Our target is 2-oxo-4-hydroxy-4-carboxy-5-ureidoimidazoline decarboxylase, a bacterial enzyme of purine breakdown, or possibly one domain of a longer protein. The structures I describe were modelled, and the changes in binding are a computer's predictions; nobody measured either.

Target sequence: MATIQLEVLNESDFNEWQVALGWVFEHSPWVAEKAWIFRPFSSIDQLHQIMLQNVLEASYDQQIQLIRAHPNLATKLQISEISQKEQQGVGLDRLTSEEFAEFTESNDAYMQRFEFPFILAVRGQTKESILASMRERIHHTAEVELAKALNEIRKITLFRLKDLIIE

The binder was a minibinder of 72 residues, and it began like this.

Starting binder sequence: QYYLFSDEQEKELDRLQEELDKVLEKMEKSGDKNNPELVKELEEIDDQFDEFFLKYMKDKEKYKKFKKKYLQ

Computed backbone of the complex, before any changes:
């Protein structure tokens, strides 16, 4: 795991900043870009709060683009080194064929209803809690589910920042 | 352009983050991420974040409609 000191980030130029942080919000480097001018940051939490303000103040279209840039949960189960770290501790790498099919069917139904992927920060979750969340969230209104998706992104991005940055 | 959280909103986010950090620290010390009392506390904090985001987004839309209707 490559890490960087917060004070080094505070002293970085714009290109270095974007290389280090532009990926933290999925395919949405504008979030880190807008945070650049608020340097120096005293903590990871302060940096993250400014990035969240950038997301919450963004247009509906930008918020939807951010959400749609995330892989759905079934795709994450098959995939990346960063996603694998986020999945450690919950046992998702050990799903039965039947469990995987249920996750896949639930993701497909969710996508049909909301037209964006089911986003869940899986750190701290179990297989049972993830399935319960999927069963509950399919019944939300679009407004409630948008807010929920952004809160899940808050959790995912905070984990990413805390894994990357040493205070 | 302006930012963006009111003082009250910043205080609420700070409070939620502090409570979250406390629960996560307790879970780390116990080594039991399935402790029912700590799991319940985490869920309650998460619900409050959900409500914060939902309220923020509704308030932003109400302000945009008010501004468009009355302040153009």
């Amino acid at each position: 795991m490559a890490t960087i000191q917060l004070e080094v980030l505070n002293e970085s130029d714009f290109n270095e900043w974007q290389v280090a942080l532009g990926w933290v919000f999925e395919h949405s480097p504008w979030v880190a870009e807008k945070a650049w001018i608020f340097r120096p940051f005293s903590s990871i939490d302060q940096l993250h709060q400014i990035m969240l303000q950038n997301v919450l103040e963004a247009s509906y279209d930008q918020q939807i683009q951010l959400i749609r840039a995330h892989p759905n949960l079934a795709t994450k189960l098959q995939i990346s080194e960063i996603s694998q770290k986020e999945q450690q501790g919950v046992g998702l790498d050990r799903l039965t064929s039947e469990e995987f099919a249920e996750f896949t069917e639930s993701n497909d139904a969710y996508m049909q209803r909301f037209e964006f992927p089911f986003i869940l920060a899986v750190r701290g979750q179990t297989k049972e809690s993830i399935l319960a969340s999927m069963r509950e969230r399919i019944h939300h209104t679009a407004e409630v589910e948008l807010a929920k998706a952004l809160n899940e992104i808050r959790k995912i991005t905070l984990f990413r920042l805390k894994d990357l940055i040493i205070e | 352009q302006y930012y963006l959280f009111s003082d009250e909103q910043e205080k609420e986010l700070d409070r939620l983050q502090e409570e979250l950090d406390k629960v996560l620290e307790k879970m780390e010390k116990s080594g039991d991420k399935n402790n029912p009392e700590l799991v319940k506390e985490l869920e309650e904090i998460d619900d409050q974040f959900d409500e914060f985001f939902l309220k923020y987004m509704k308030d932003k839309e109400k302000y945009k409609k008010f501004k468009k209707k009355y302040l153009q």

The site on the target was mostly helical. One part was greasy, with Leu56, Leu146, Ala147 and Leu150. Another was rich in positive charge, with Lys148, Arg154, Lys155 and Lys162. Between and around them sat polar and acidic residues such as Gln49, Gln53, Glu57 and Asn151. The binder met this surface with an early loop and two helices. From its second helix, Phe53 and Leu54 covered the greasy part, while Asp46 and Asp50 faced the positive one.

We changed the binder step by step, always comparing with the best design so far, which I'll call the reference.

The first step was aspartate 46 to glutamate, on the binder's second helix. Asp46 formed salt bridges with the target's Lys148 and Lys155, and hydrogen-bonded to Asn151 through both its side chain and its backbone. The predicted binding outcome, with the starting design as the point of comparison, was a loss, so the reference stayed as it was. Glu46 kept a hydrogen bond to Asn151 and paired with Arg154, but both lysine salt bridges and the backbone hydrogen bond were gone. The charge was the same, so the longer side chain probably placed it less well.

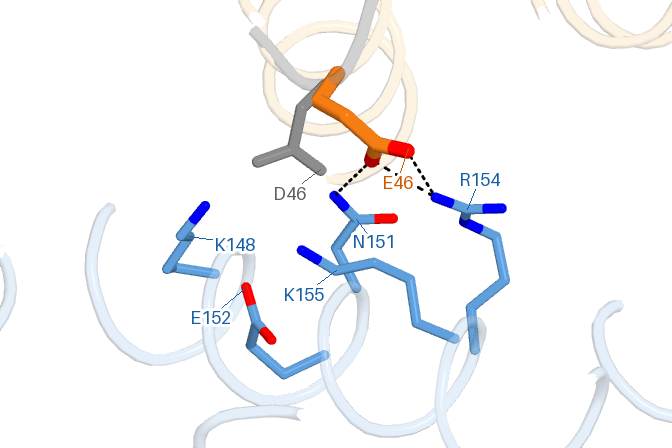
Aspartate 46 to glutamate in close-up, with the old side chain gray, the new one orange, and the target's Lys148, Asn151, Glu152, Arg154 and Lys155 blue. In every panel, a dashed line is a polar contact in that particular model; the text goes by what most predictions agree on, which may be fewer bonds.

Next came leucine 4 to proline, in the loop before the first helix. Leu4 rested against the target's Glu57, an awkward partner for a greasy side chain. Relative to the reference, the predicted affinity of the binder for the target was raised, and the proline design became the new reference. Pro4 itself made only slight contact with Glu57. Its neighbor Phe5, however, now packed against Glu57 and hydrogen-bonded to it through its backbone, while Tyr56 lost its own hydrogen bond there. Proline is stiff, and it may have held the loop in a more useful shape.

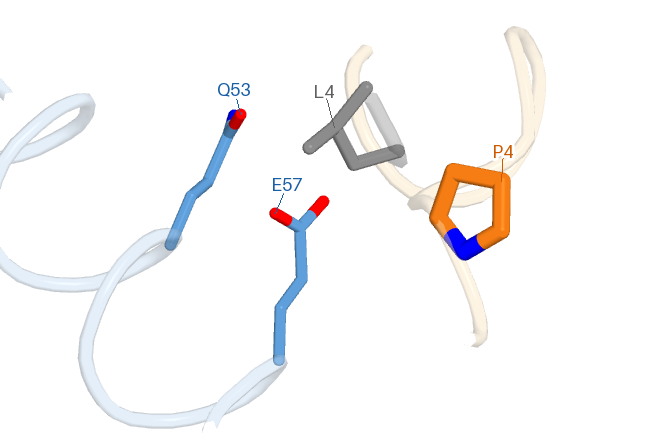
Leucine 4 to proline, shown with the target's Gln53 and Glu57.

The following step made two replacements together: proline 4 to asparagine and leucine 13 to tyrosine. Pro4 touched little, while Leu13, on the first helix, lay against the target's Gln49 and Leu52. Against the target, the pair was predicted to make an unchanged binder, and the reference stayed. Asn4 gained a backbone hydrogen bond to Gln53 and contact with Glu57, and Tyr13 covered the same two residues as Leu13. Phe5 lost its contacts with Glu57, though, so gains and losses may have canceled.

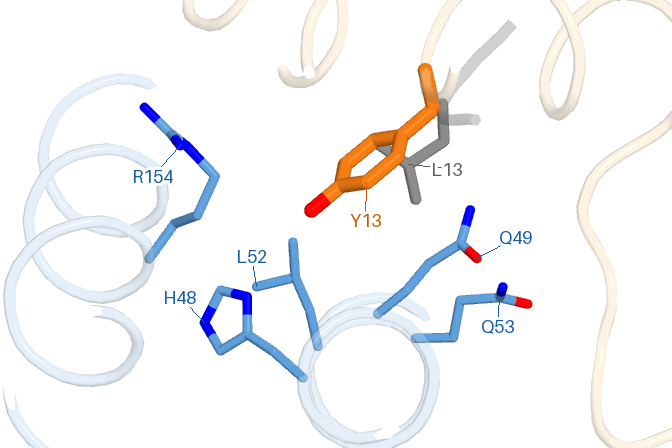
Leucine 13 to tyrosine, shown with the target's His48, Gln49, Leu52, Gln53 and Arg154.

Then we tried tyrosine 56 to tryptophan, on the second helix. In the reference, Tyr56 packed against the target's Leu56. The outcome for this replacement was a predicted loss, and the reference was kept. Trp56 covered both Leu56 and Glu57, so it was not short of contact. But Asp21 lost a salt bridge with Lys162, and Phe53 and Met57 both lost contact with Leu150. The likeliest reading is that the bulkier ring disturbed its surroundings.

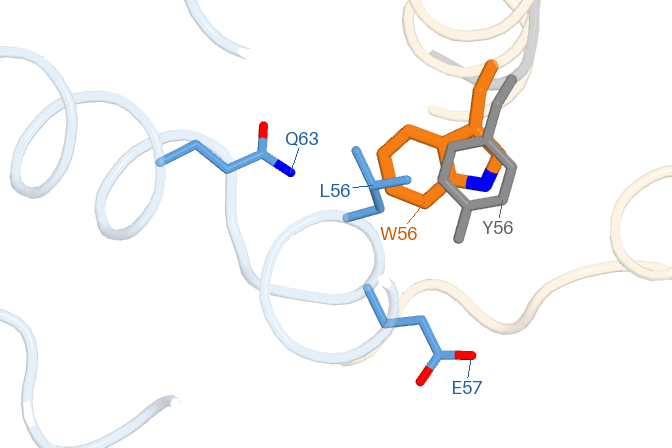
Tyrosine 56 to tryptophan, shown with the target's Leu56, Glu57 and Gln63.

One position along, the step was methionine 57 to leucine. Met57 sat against the target's Leu146, Ala147 and Leu150. Relative to the reference, the modelled affinity was raised, and Leu57 was carried forward. The contacts don't explain this: Leu57 kept Leu146 and Ala147 but lost Leu150. Leucine is less flexible than methionine, which may have helped.

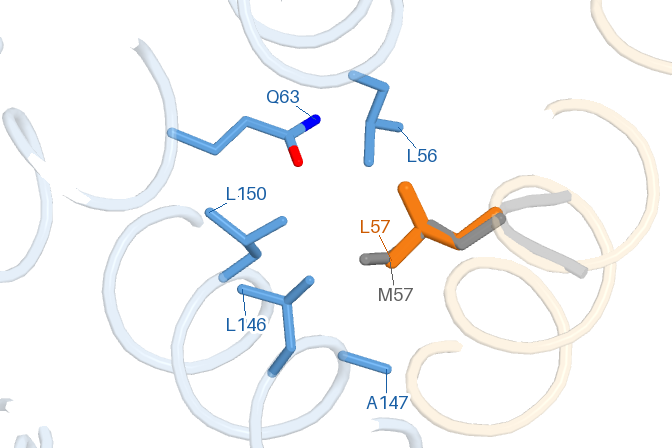
Methionine 57 to leucine, shown with the target's Leu56, Gln63, Leu146, Ala147 and Leu150.

The next step joined aspartate 46 to serine with leucine 57 to tryptophan. By now Asp46 bridged to three positive residues, Lys148, Arg154 and Lys155, and Leu57 packed on Leu146 and Ala147. Against the target, the pair made for a far worse binder by prediction, and the reference stood. The model could not place this variant reliably, so there are no new contacts to describe. Serine removes the negative charge and tryptophan adds a lot of bulk; either could have hurt, and this step can't separate them.

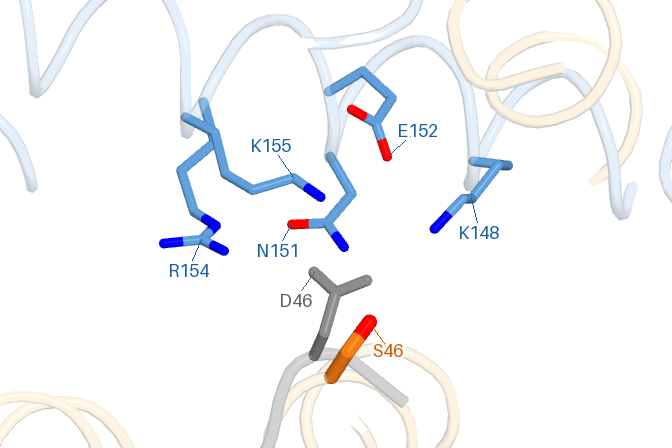
Aspartate 46 to serine, laid onto the earlier design's pose, with the target's Lys148, Asn151, Glu152, Arg154 and Lys155.

Another pair followed: leucine 13 to tyrosine with tyrosine 56 to tryptophan. Leu13 still touched Gln49 and Leu52, and Tyr56 still touched Leu56. The outcome, against the reference, was a predicted loss, so neither replacement was kept. Tyr13 added contact with Arg154, and Trp56 stayed on Leu56. Meanwhile Phe5 lost its hold on Glu57, and Asp46 lost its salt bridge with Arg154. Tryptophan 56 had also scored a loss by itself, so it is a reasonable suspect, but the pair doesn't prove it.

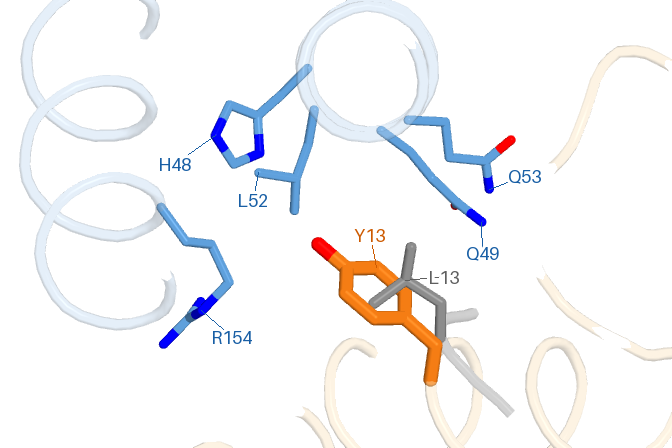
Leucine 13 to tyrosine, shown with the target's His48, Gln49, Leu52, Gln53 and Arg154.

Consider aspartate 46 to lysine, made alone. The old side chain was the one bridging Lys148, Arg154 and Lys155. Relative to the reference, the predicted affinity was lowered by a wide margin, and Asp46 remained. Again the model gave no dependable placement. The probable reason is simple: a positive charge had been put where the target is already positive.

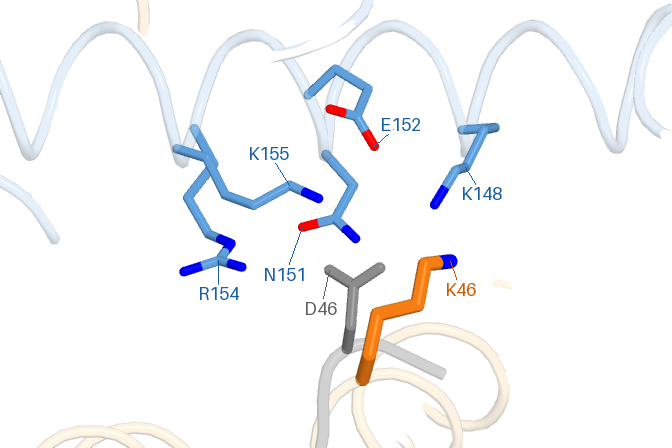
Aspartate 46 to lysine, laid onto the earlier design's pose, with the target's Lys148, Asn151, Glu152, Arg154 and Lys155.

We then paired tyrosine 3 to arginine with lysine 60 to alanine. Tyr3, in the loop, made slight contact with Glu57. Lys60, on the second helix, reached the target's backbone at Leu56, Glu57 and Ala58 with hydrogen bonds. This pair was expected to make a far worse binder, and the reference did not move. Arg3 still made only slight contact, and Ala60 had no lasting contact at all. Alanine can't form those side-chain hydrogen bonds, which probably mattered, though the arginine came along with it.

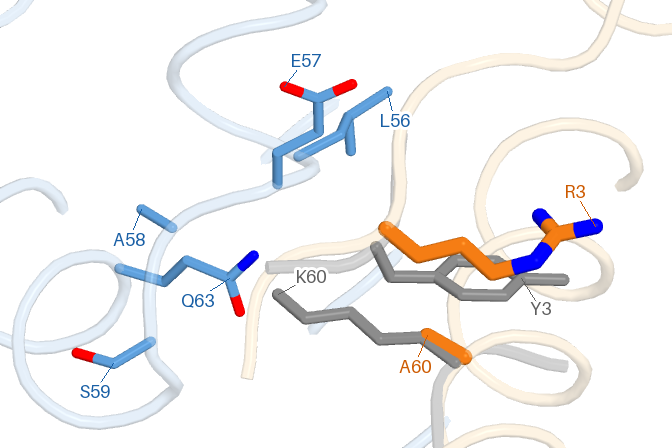
Lysine 60 to alanine and tyrosine 3 to arginine, shown with the target's Leu56, Glu57, Ala58, Ser59 and Gln63.

Back at position 57, the replacement was leucine 57 to phenylalanine. Leu57 was packing on Leu146 and Ala147. The binding outcome was a predicted loss, and leucine stayed. Phe57 actually touched more of the target, adding Leu56, Gln63 and Leu150, while nearby Leu54 lost Ala147. More contact did not mean better predicted binding; the larger ring may simply have been too big for the spot.

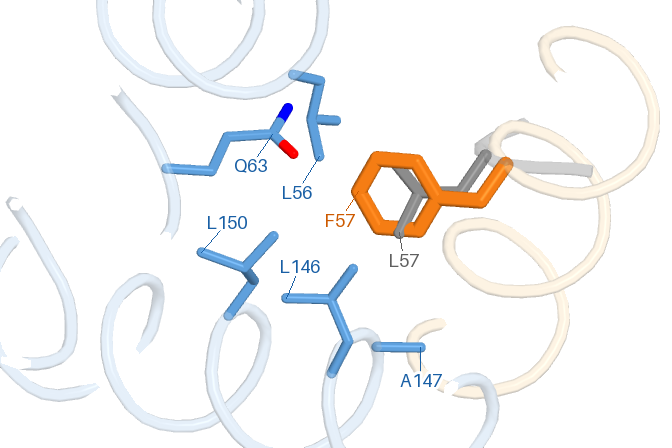
Leucine 57 to phenylalanine, shown with the target's Leu56, Gln63, Leu146, Ala147 and Leu150.

Lysine 60 to arginine came next, at the residue that hydrogen-bonded to the backbone of Leu56, Glu57 and Ala58. Relative to the reference, the computed affinity was neither raised nor lowered, and lysine was retained. Arg60 kept the bonds to Leu56 and Ala58, and swapped the one at Glu57 for one to Gln63. Both side chains are long and positive, which probably explains the even result.

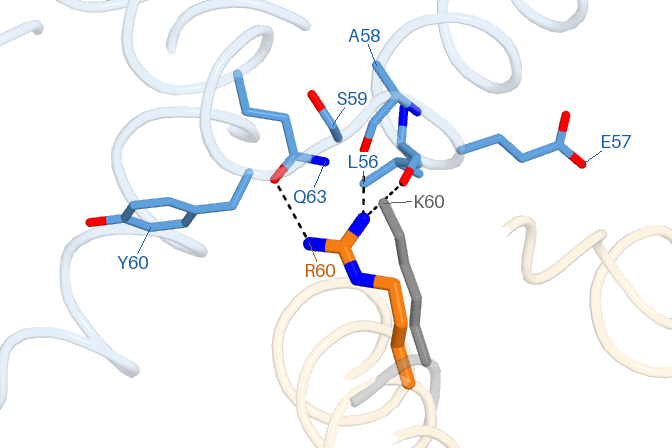
Lysine 60 to arginine, shown with the target's Leu56, Glu57, Ala58, Ser59, Tyr60 and Gln63.

Then phenylalanine 49 to leucine, on the second helix. Phe49 lay against the target's Arg154. The model predicted an unchanged binder, so the reference kept its phenylalanine. Leu49 only grazed Asn151 and Arg154, and Phe5 lost its contacts with Glu57. In return, Tyr3 gained a backbone hydrogen bond to Glu57 and Gln17 gained one to Arg154, which may have made up the difference.

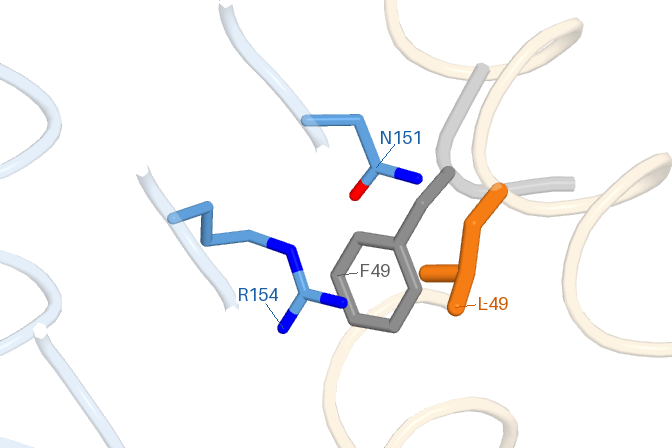
Phenylalanine 49 to leucine, shown with the target's Asn151 and Arg154.

The next step combined phenylalanine 5 to methionine with aspartate 14 to serine. Phe5 packed on Gln53, Leu56 and Glu57, with its backbone bonded to Glu57; Asp14, on the first helix, hydrogen-bonded to Gln49. The outcome was a predicted gain, and both replacements entered the reference. Met5 kept the backbone bond and its contacts with Gln53 and Leu56. Ser14 now met Gln49 through its backbone, and Glu10 picked up a hydrogen bond to Gln53. That new bond may have contributed, but we can't divide the credit between the two replacements.

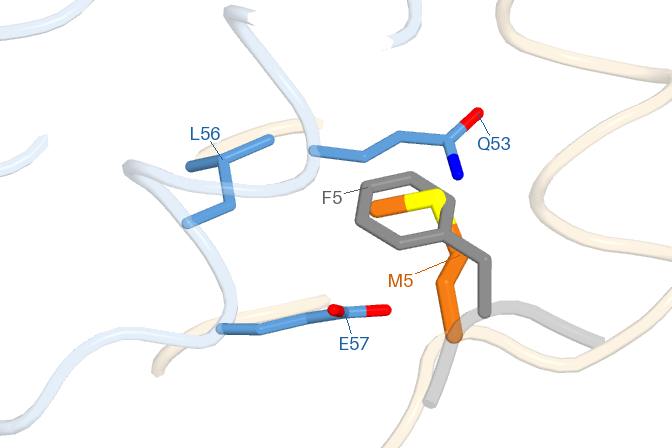
Phenylalanine 5 to methionine, shown with the target's Gln53, Leu56 and Glu57.

Glutamate 61 to arginine tested a second-helix residue that had no lasting contact with the target. Relative to the reference, the predicted affinity was neither raised nor lowered, and Glu61 stayed. Arg61 did form a salt bridge with the target's Glu143. Perhaps that bond, exposed to water, was worth little overall.

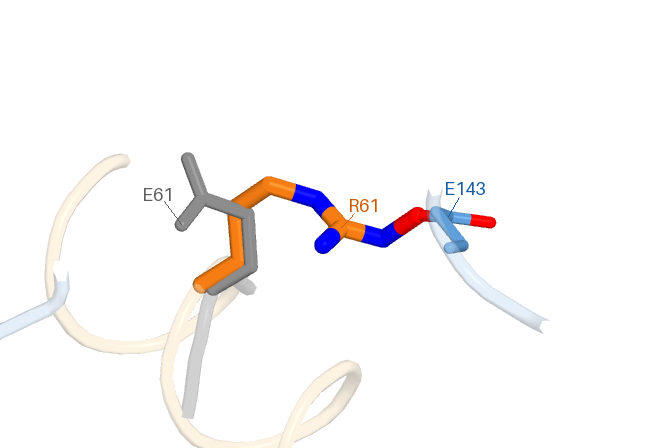
Glutamate 61 to arginine, shown with the target's Glu143.

Another double step put proline 4 to tyrosine beside aspartate 50 to glutamine. Pro4 made slight contact with Glu57, while Asp50 bridged to Lys148 and hydrogen-bonded to Asn151. Together they were predicted to leave the binder unchanged, and the reference was kept. Tyr4 touched no more than proline had. Gln50 gave up the salt bridge, but bonded to the backbone of Val144 and packed on Ala147 and Lys148, a plausible compensation.

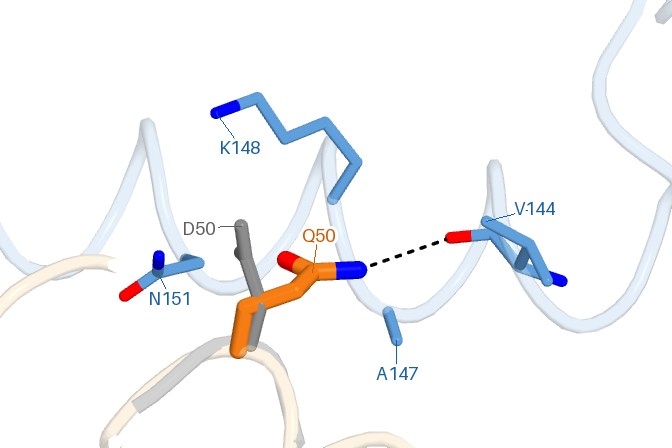
Aspartate 50 to glutamine, shown with the target's Val144, Ala147, Lys148 and Asn151.

Serine 14 to glutamate returned to the first helix, where Ser14 held Gln49 through its backbone. The binding outcome was a predicted wash, and serine remained. Glu14 merely brushed Gln49, so that one hydrogen bond was probably not decisive.

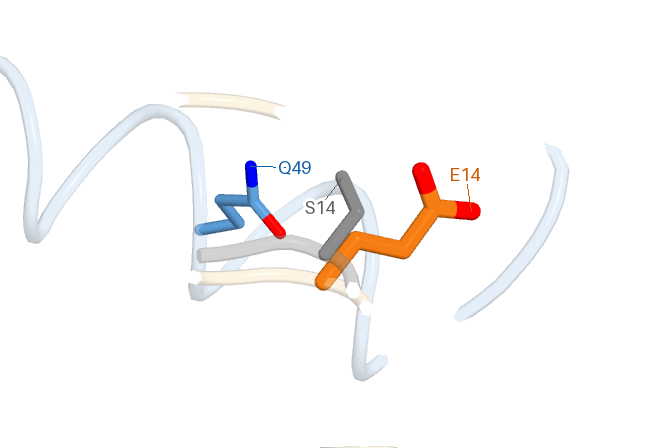
Serine 14 to glutamate, shown with the target's Gln49.

Finally, we replaced lysine 62 with alanine, on the second helix. Lys62 had no lasting contact with the target. The modelled result was an unchanged binder, and the reference stood. Ala62 made no lasting contact either, which fits a position away from the interface.

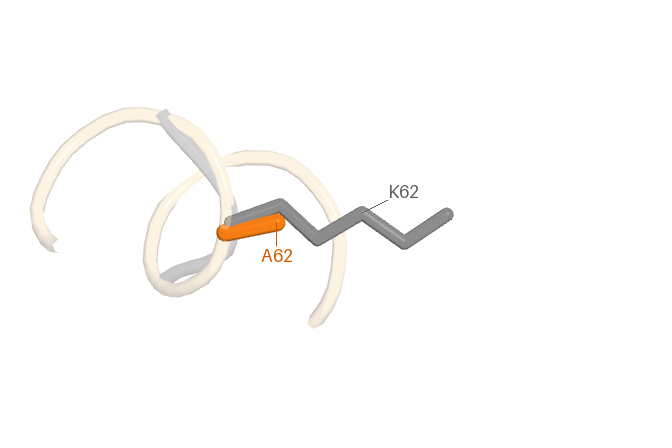
Lysine 62 to alanine, with no target residue close enough to be drawn.

The best design overall was therefore the one carrying proline 4, methionine 5, serine 14 and leucine 57. It was predicted to bind far better than the starting design.

Final binder sequence: QYYPMSDEQEKELSRLQEELDKVLEKMEKSGDKNNPELVKELEEIDDQFDEFFLKYLKDKEKYKKFKKKYLQ

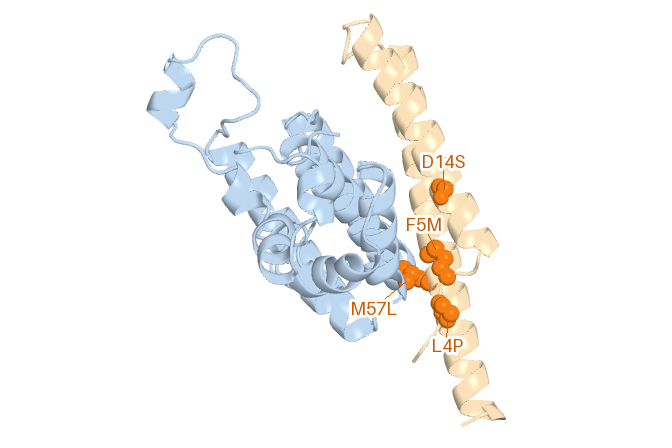
The whole final complex, with the target pale blue, the binder pale orange, and the side chains that differ from the start as orange spheres.

So what does this target want from a binder, as far as the predictions go? Above all, they favored aspartate at 46, facing Lys148, Arg154 and Lys155. Glutamate was worse and lysine far worse, each tested alone; serine was far worse too, but only alongside tryptophan 57. Charge there seems necessary, and so does a short side chain.

Against Leu146 and Ala147, position 57 favored a compact greasy residue: leucine beat methionine, and phenylalanine lost. At 56, tyrosine was favored over tryptophan. At 60, keep a long, positive side chain that can reach the target's backbone. Lysine and arginine were level, and alanine fared badly, though only in company with arginine 3.

In the loop, proline 4 improved on leucine, while asparagine and tyrosine, each tried in a pair, brought no further gain. Methionine 5 and serine 14 helped as a pair, and glutamate at 14 did equally well afterwards. Positions 49 and 50 looked tolerant, the latter tested only alongside tyrosine 4. Phe53 and Leu54 cover much of the greasy surface, but we never varied them, so their importance is inferred from contacts alone.

What to avoid, then, is positive charge facing the lysines, and extra bulk at 56 or 57. And don't trust added contacts by themselves: phenylalanine 57 and arginine 61 both gained some, and neither was predicted to improve binding.